The target is a sortase from Chloroflexota bacterium.

Target sequence: MATRVRVPALGIDLPVMRQPGSYPACNVAMYLRDLKQPGQGGPTYLYAHARTGMFLPLLTRSQVNNGAGMIGMTVEVYTGDNRKFVYRINEVRRHALDLRAIFARGSESLWLQTSEGPKGTVPKLQVGASLVSSGTASHAVAHPVPRPVACG

Starting binder sequence: LKGMSAKEQLKELVKSHEKIVEMFKQIDKKPDPKLTDKAFDDMEEFYKNFKDTKAEFKGDKKFQKELKKLLDKYAKFLVKILGN

Predicted starting complex, target first:
């Protein structure tokens, strides 16, 4: 199970957990349980709010040249079994209204989702990445303490 | 859902989807951590069953279109509950 996501070029570094309530929590990213986890041969789907300290930098970059500047950026995902998966961003989907494209994927991929506006905004940004490498990680690095809060 | 006809399996998948939607309506009215965990468990089971049904009836093009309609509904529902 994913436990941490980092996008170094954008200063993103968040613990990852399952969604703890009916609305996504702040201070964490969350994974969609329906889909695959890193290394399981299918899409992994992580989502977080478009807020400072969370996934806002993805939204901000997506608004410049349709997010072309994010192509090639590294995404690192850690898992609870002390592994590190390194992905490279290769696709930016703006104004998404559903997850159909993600459900259609049959191979290893990573997807980062955030809202394209304030609470209640329907369109989503979906940033896709392909797996580059994987390896071991220390327990301490792979197990950040999540501190989920209600979004205020 | 193995052992059922295509139509019966689709009926069960639609029922499962509608139950999940209703669970989220209840959670929206009153936060409930146990019901939320149950709802996400049921979502995982729904999609597992959906994939199994899709694979079982792979050769039935008309039925695959019906399954796609259901998946489209679910994908739209997901965007709503995974919202930010």

Every structure described here is a computed model, and whether a change raised, lowered or preserved binding was likewise judged by computation, not measured at the bench.

The first variant carried two substitutions in the starting design, D28→E in helix 1 and L71→A in helix 3. It was a far better predicted binder and became the current lead. Binder D28 had only grazed the target's S22, and E28 did the same, keeping the negative charge on a slightly longer side chain. The change at 71 was more visible. L71 had packed against the target's F103, while A71 made no steady contact with the target at all. Neighboring A75 also lost its packing on L99 and F103, and V79 lost L97. On the other side of the ledger, helix 2 of the binder gained: T36 packed on P20, D41 formed a salt bridge with R18, and E44 packed on R33. One reading is that better-placed acids opposite the target's arginines outweighed the lost greasy contact. The two substitutions came together, so neither can be given the credit.

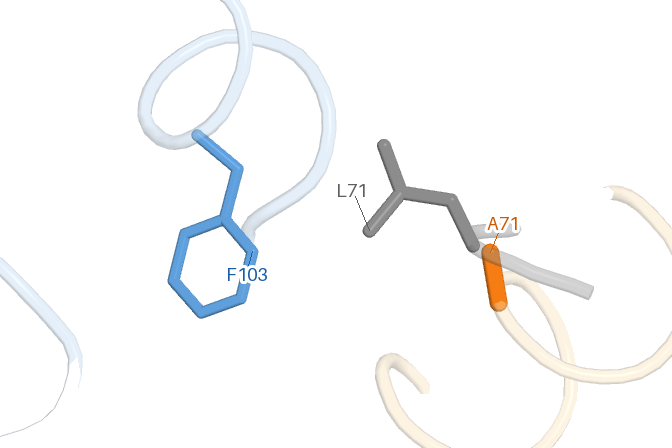
Close-up of L71→A on the binder, with the old side chain in gray, the new one in orange and the target's F103 in blue. These views use one predicted model apiece and draw its polar contacts as dashes; the text follows the consensus of the predictions, so the two can differ.

The next variant put E28→K and D37→E into the current lead. Predicted affinity fell sharply, and the lead stayed as it was. Before the change, binder E28 touched S22 only lightly and D37, near the start of helix 2, sat lightly against the target's R18. Afterwards the model could not place the binder with confidence, so there are no new contacts to interpret. E28→K reverses a charge, whereas D37→E keeps the charge and lengthens the side chain. The charge reversal looks like the more drastic edit on paper, but this pair alone cannot say which one did the damage.

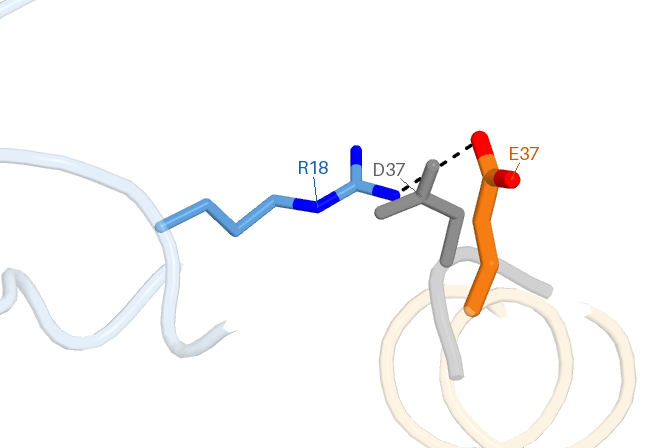
Close-up of D37→E on the binder, with the target's R18 drawn.

D41→A in helix 2 and N84→G at the binder's C-terminal end were then tried together. The result was roughly level with the current lead, so nothing was carried forward. D41 had held a salt bridge with the target's R18, and alanine, having no charge, could only brush against R33. N84 had hydrogen-bonded to Y23 and packed on K119, while G84, with no side chain to offer, lay lightly near G120, T121 and K124. Binder Y74 also lost its packing on F103. These are real losses on paper, yet the prediction hardly moved, and the contacts do not explain why. A salt bridge at the edge of an interface may be worth less than it looks, since both charges must give up water to form it.

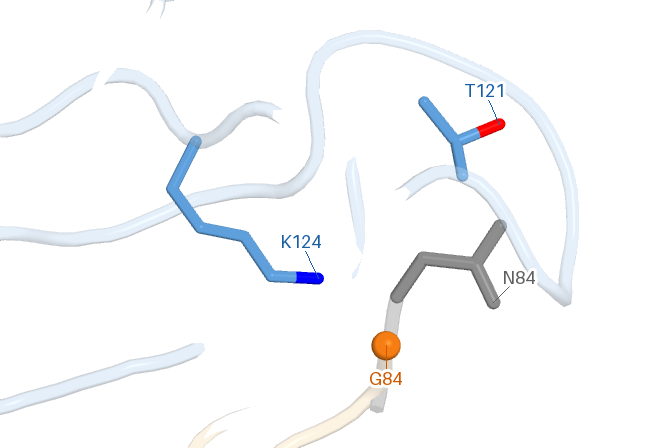
Close-up of N84→G, with the old binder laid onto the new pose and the target's T121 and K124 drawn.

Another pair followed, I27→V in helix 1 and D41→F in helix 2. This variant was expected to hurt binding badly, and the lead was kept. I27 had packed on the target's S22, and D41 had paired with R18. No trustworthy placement came out of the model once both were changed. Valine is only slightly smaller than isoleucine, but phenylalanine swaps a compact negative charge for a bulky, uncharged ring in a region with arginines. The ring is a plausible culprit, especially as the smaller alanine at 41 had been tolerated in company with N84→G. That remains a suspicion, because the two edits were never separated.

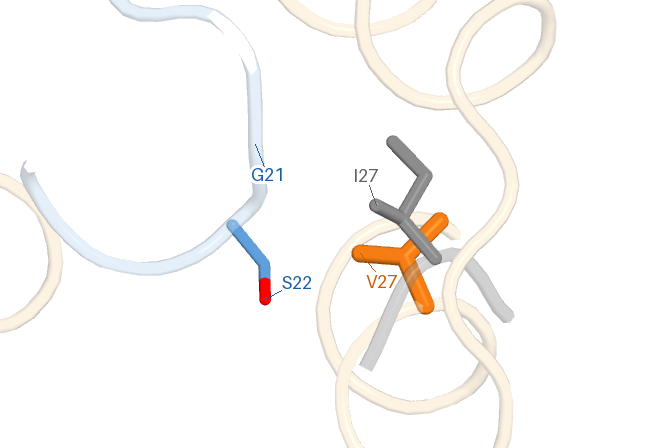
Close-up of I27→V on the binder, with the target's G21 and S22 drawn.

M43→Q, in helix 2, was tested alone. It brought a large predicted loss, and the current lead stood. M43 had made only light contact with the target's L32 and D34, and with glutamine there the model no longer settled on a confident pose. The substitution replaces a hydrophobic side chain with a polar one of similar length. Such slight contacts do not account for so large a drop. The lesson is a useful one: a residue's importance cannot always be read from how much of the target it touches.

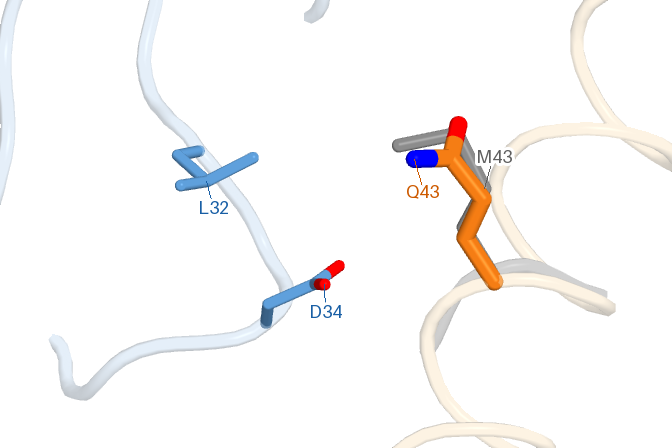
Close-up of M43→Q on the binder, with the target's L32 and D34 drawn.

Three substitutions came next in a single variant: F24→M and E28→D in helix 1, and F40→E in helix 2. It was a far poorer predicted binder than the current lead and was set aside. F24 had packed on the target's S22 and F40 on Q19, while E28 had merely grazed S22. No reliable pose survived the changes. E28→D simply restored the residue of the starting design, so it is the mildest of the three. The other two each removed an aromatic ring that had been lying against the target, which may have cost the binder its footing there. Which ring mattered more cannot be told.

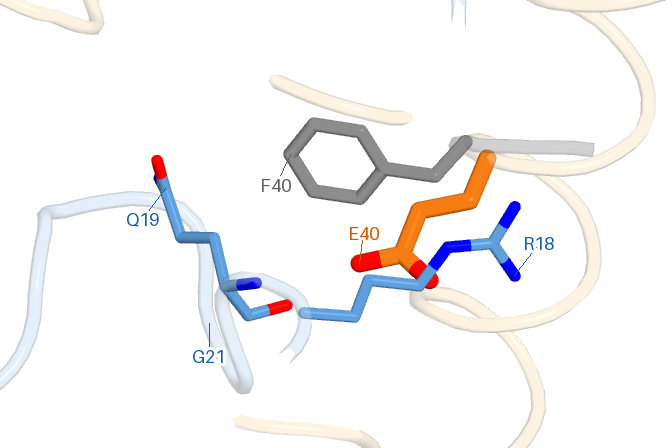
Close-up of F40→E, with the variant laid onto the earlier design's pose and the target's R18, Q19 and G21 drawn.

V79→A, in helix 3, was a single substitution. It gave a predicted gain and became the current lead. V79 had packed on the target's D98 and K124, and the smaller A79 only skimmed L97 and K124. Two other contacts disappeared: Y74 no longer packed on F103, and binder K51 no longer sat close to the target's K36. The last of these may be a benefit, since two positive charges near each other repel. Otherwise the contact list shows mostly losses and does not explain the improvement.

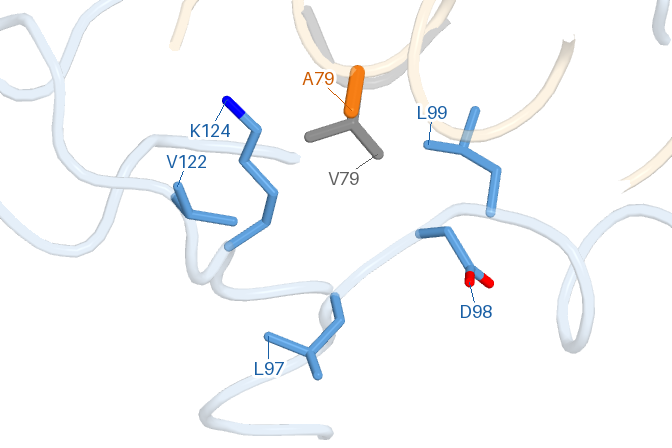
Close-up of V79→A on the binder, with the target's L97, D98, L99, V122 and K124 drawn.

A71→Q returned to a position already changed once. Predicted affinity fell, though not drastically, and the lead was unchanged. A71 had made no steady contact with the target, and Q71 managed only a light touch on F103. Glutamine is a larger, polar side chain, and here it seems to have gained too little from the aromatic ring to pay for its presence.

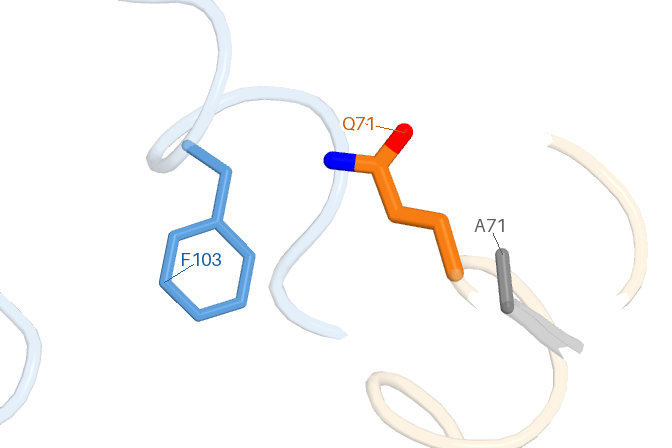
Close-up of A71→Q on the binder, with the target's F103 drawn.

D37→E now appeared by itself. It was a far poorer predicted binder, so D37 stayed in the lead. In this lead the backbone of D37 hydrogen-bonded to the target's R18, and with glutamate in place only a glancing contact with R18 remained. Charge cannot be the explanation, because both residues are acidic. The difference is length, and the longer side chain may not fit the same arrangement. This also clarifies the earlier pair with E28→K: D37→E alone is enough for a large predicted loss, although the contribution of E28→K is still unknown.

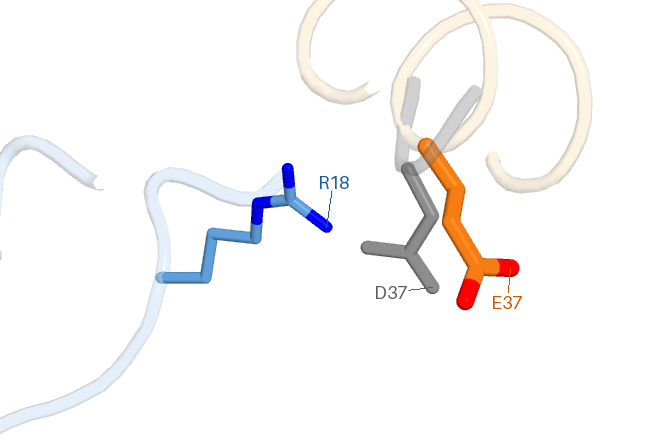
Close-up of D37→E as a single substitution on the binder, with the target's R18 drawn.

The following variant combined A71→Q, K73→A and A79→I, all in helix 3. It was a better predicted binder and took over as the current lead. I79 packed on a broad hydrophobic and mixed patch of the target, A96, L97, D98, L99 and K124, where A79 had only skimmed the surface. Q71 now packed properly on F103. K73 had no steady target contact, and neither did A73. The whole pose shifted: the backbone of D32 hydrogen-bonded to S22, and T36 both packed on S22 and hydrogen-bonded to it. In exchange, F24 lost S22, I27 lost G21 and T36 lost P20. The larger hydrophobic surface of isoleucine is a reasonable source of the gain, but three changes arrived together. What can be said is that Q71, unfavorable alone, was acceptable in this company.

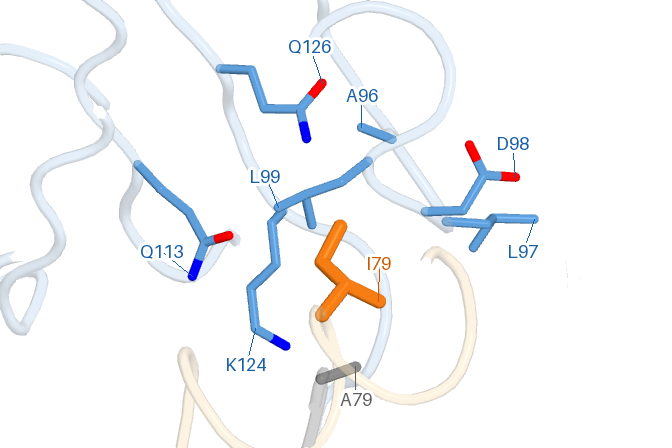
Close-up of A79→I on the binder, with the target's A96, L97, D98, L99, Q113, K124 and Q126 drawn.

I27→T, M43→H and I79→F were introduced together. A steep predicted loss followed, and the lead was retained. I27 had packed on S22 while its backbone hydrogen-bonded to the target's Y23, M43 had lightly touched L32 and D34, and I79 had covered its broad patch. None of this could be traced afterwards, because the model gave no dependable pose. Two of the edits replaced hydrophobic side chains with more polar ones, and the third put a flat, bulky ring where a branched chain had fitted. The loss at M43 echoes the earlier M43→Q result, but blame cannot be divided among the three.

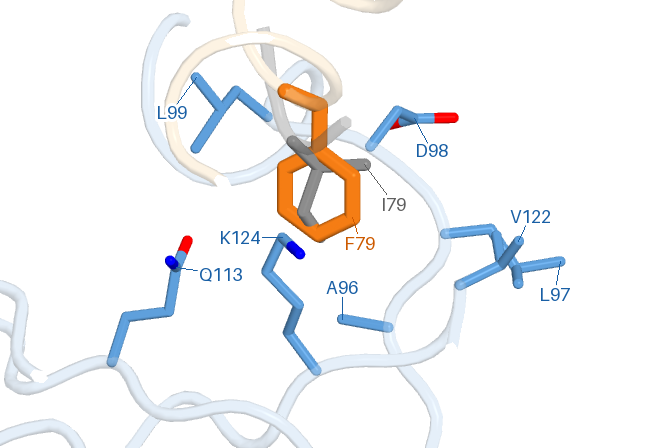
Close-up of I79→F on the binder, with the target's A96, L97, D98, L99, Q113, V122 and K124 drawn.

Another triple variant held F40→K and K51→R in helix 2 and L78→F in helix 3. It was expected to bind far less well, and the lead did not change. F40 had packed on Q19, K51 had sat uncomfortably near the target's K36, and L78 had packed on L32, L99 and F103. Again no pose could be trusted. K51→R keeps the positive charge, so it offers no relief from K36. F40→K discards an aromatic surface, as F40→E had done, and in both cases the prediction collapsed, though always alongside other edits. L78→F adds bulk in a hydrophobic pocket, which may be hard to accommodate.

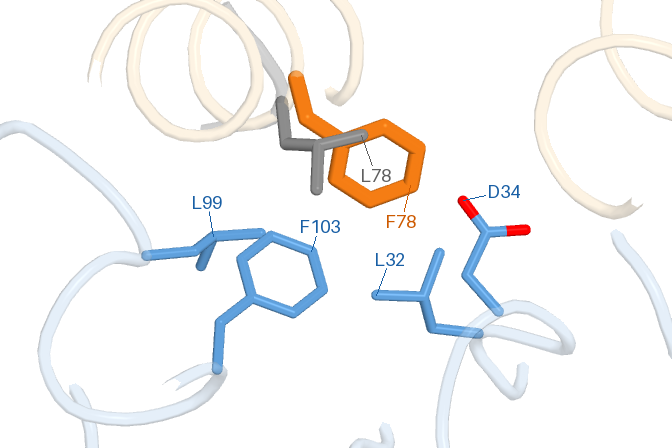
Close-up of L78→F on the binder, with the target's L32, D34, L99 and F103 drawn.

D32→I, in the loop before helix 2, was paired with D41→T. The variant was a far poorer predicted binder, and the lead held. This time a pose was available to read. The backbone of D32 had hydrogen-bonded to S22, but I32 lay lightly by G120 and V122 instead. D41 had formed a salt bridge with R33, and T41, which is uncharged, made no steady contact. T36 lost its packing on G21 and its hydrogen bond to S22, and I27 lost S22. Some replacements appeared: the backbone of L35 bonded to S22, the side chain of D37 bonded to the backbone of S22, and E44 formed a salt bridge with R18. They evidently did not compensate in the prediction. Trading a polar loop residue for a greasy one may have unsettled this corner, but the pair leaves the cause shared.

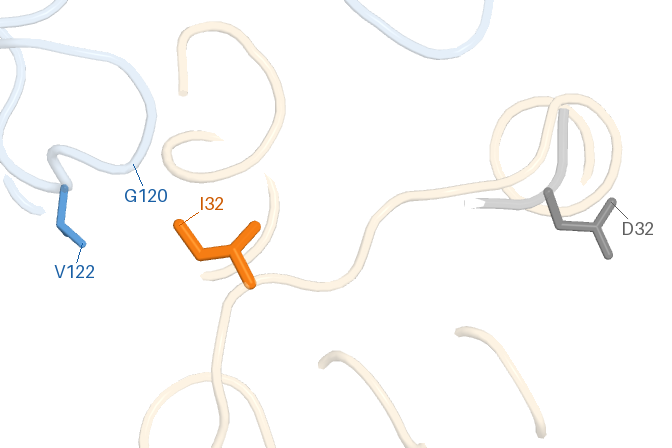
Close-up of D32→I, with the old binder laid onto the new pose and the target's G120 and V122 drawn.

E44→L, I81→M and L82→I were combined next. Predicted affinity dropped heavily, and the lead remained. E44 had held a salt bridge with R33, and L44 could only pack against it. M81 grazed Q19, S22 and P24, where I81 had touched P24 alone. I82 kept L82's packing on L32, Y45 and Y47, added L99, and gained a backbone hydrogen bond to Q113. Y74, K76 and N84 also picked up packing, on D34, D98 and S115 respectively. Against this, the bonds from D32 and T36 to S22 vanished, as did the one from N84's backbone to H49. Losing the charge opposite R33 is one likely cost, but it cannot be isolated here.

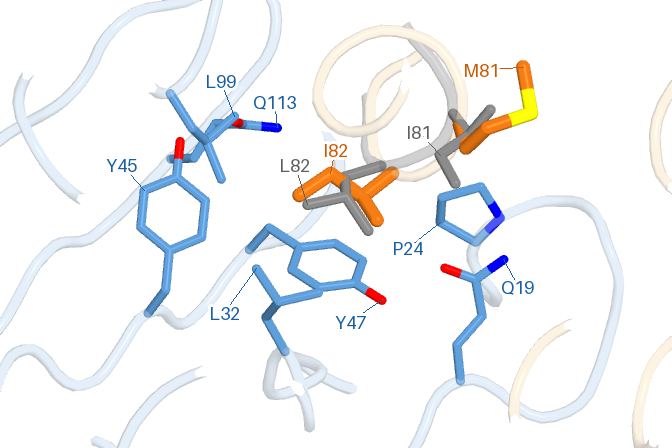
Close-up of L82→I and I81→M on the binder, with the target's Q19, P24, L32, Y45, Y47, L99 and Q113 drawn.

T36→L, at helix 2, stood alone. It was a far poorer predicted binder, leaving the lead in place. T36 had packed on G21 and S22 and hydrogen-bonded to S22. L36 packed on P20 and G21, but its side chain cannot form hydrogen bonds. Losses spread further: D32's backbone bond to S22, Q71's packing on F103 and the backbone pairing of A75 with L99 all went. New contacts from F24 to S22, F40 to R18 and D72 to R100 did not rescue the prediction. A small side chain able to hydrogen-bond appears to suit this polar stretch better than a greasy one.

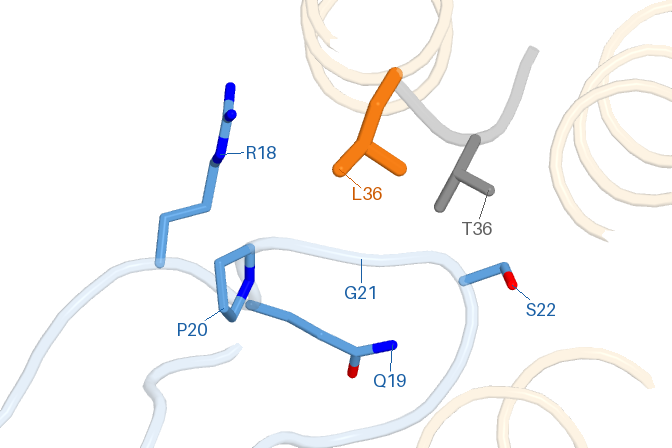
Close-up of T36→L on the binder, with the target's R18, Q19, P20, G21 and S22 drawn.

L82→A, near the end of helix 3, was also a single substitution. It produced a large predicted loss, and L82 was kept. L82 had packed on L32, Y45 and Y47. A82 still reached L32 and Y47 and gained a backbone hydrogen bond to Q113, but lost Y45. Elsewhere, E44's backbone bonded to D34 and Y74 packed on D34, while the bonds from D32 and T36 to S22 and from N84 to H49 were lost. The smaller side chain probably leaves too little hydrophobic surface against the target's tyrosines.

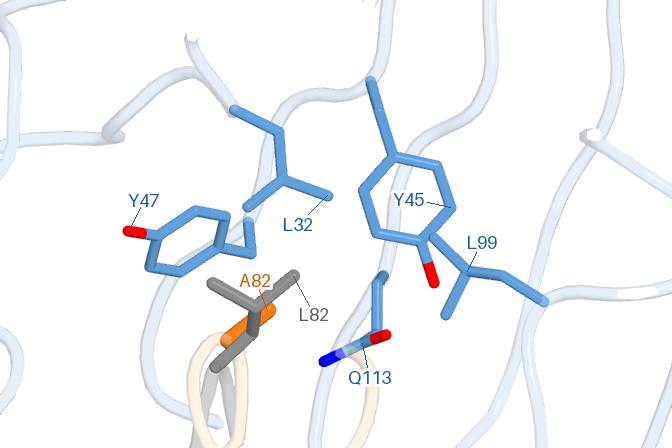
Close-up of L82→A on the binder, with the target's L32, Y45, Y47, L99 and Q113 drawn.

P33→Y, at the start of helix 2, was tried singly. It was a poorer predicted binder, by a plain rather than a drastic margin, and was not adopted. P33 had only skimmed S22, whereas Y33 packed on G21. Y74 gained packing on D34, but T36 lost its own packing on G21. The large ring may simply have taken the place of a contact that T36 was already making well.

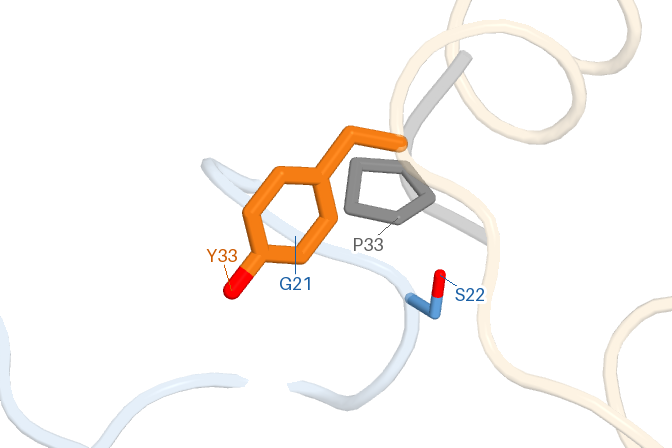
Close-up of P33→Y on the binder, with the target's G21 and S22 drawn.

The best design overall was therefore the one carrying D28→E, L71→Q, K73→A and V79→I relative to the start, and it was a far better predicted binder than that starting design.

Final binder sequence: LKGMSAKEQLKELVKSHEKIVEMFKQIEKKPDPKLTDKAFDDMEEFYKNFKDTKAEFKGDKKFQKELKKLQDAYAKFLIKILGN

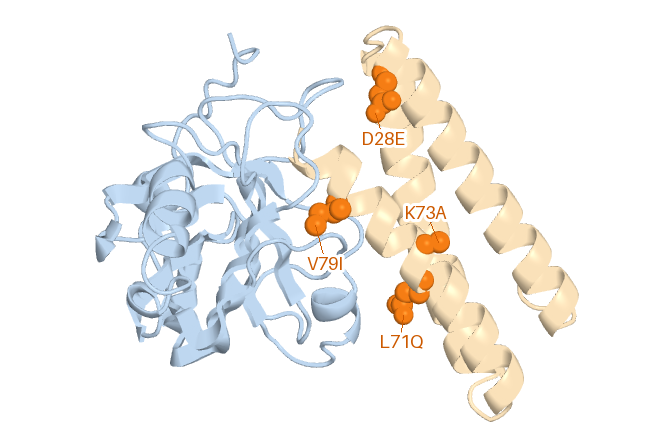
The whole final complex, with the target in pale blue, the binder in pale orange and the side chains that differ from the start shown as orange spheres.

What does this target want from a binder? The predictions favor two kinds of surface. Helix 2 faces a polar, positively charged stretch, and there D37 is the clearest requirement: even glutamate, with the same charge, was predicted to be much worse. D41 and E44 pair with R33 in the final model, but their value is less certain, since D41→A was tolerated alongside N84→G and E44→L was tested only in company. At 36, threonine, small and able to hydrogen-bond to S22, is favored over leucine. Proline at 33 is favored over a large aromatic ring. F40 should probably stay aromatic, though its replacements always came with other changes.

Helix 3 supplies the hydrophobic side. L82 is strongly favored over alanine, and L78 fills a similar role against L32, L99 and F103, though its only test was shared. Position 79 accepted alanine in place of valine, and later isoleucine with two partners, while phenylalanine appeared only in a failed trio. Position 71 depends on its surroundings, so glutamine there should be judged with its neighbors. M43 deserves protection despite its light contact, as glutamine alone was predicted to cost a great deal.

The things to avoid are lengthening D37, putting a greasy side chain at 36, trimming L82 and making M43 polar. More tentatively, the predictions also advise against bulky rings at 41, 78 and 79, and against adding positive charge near the target's R18, R33 and K36.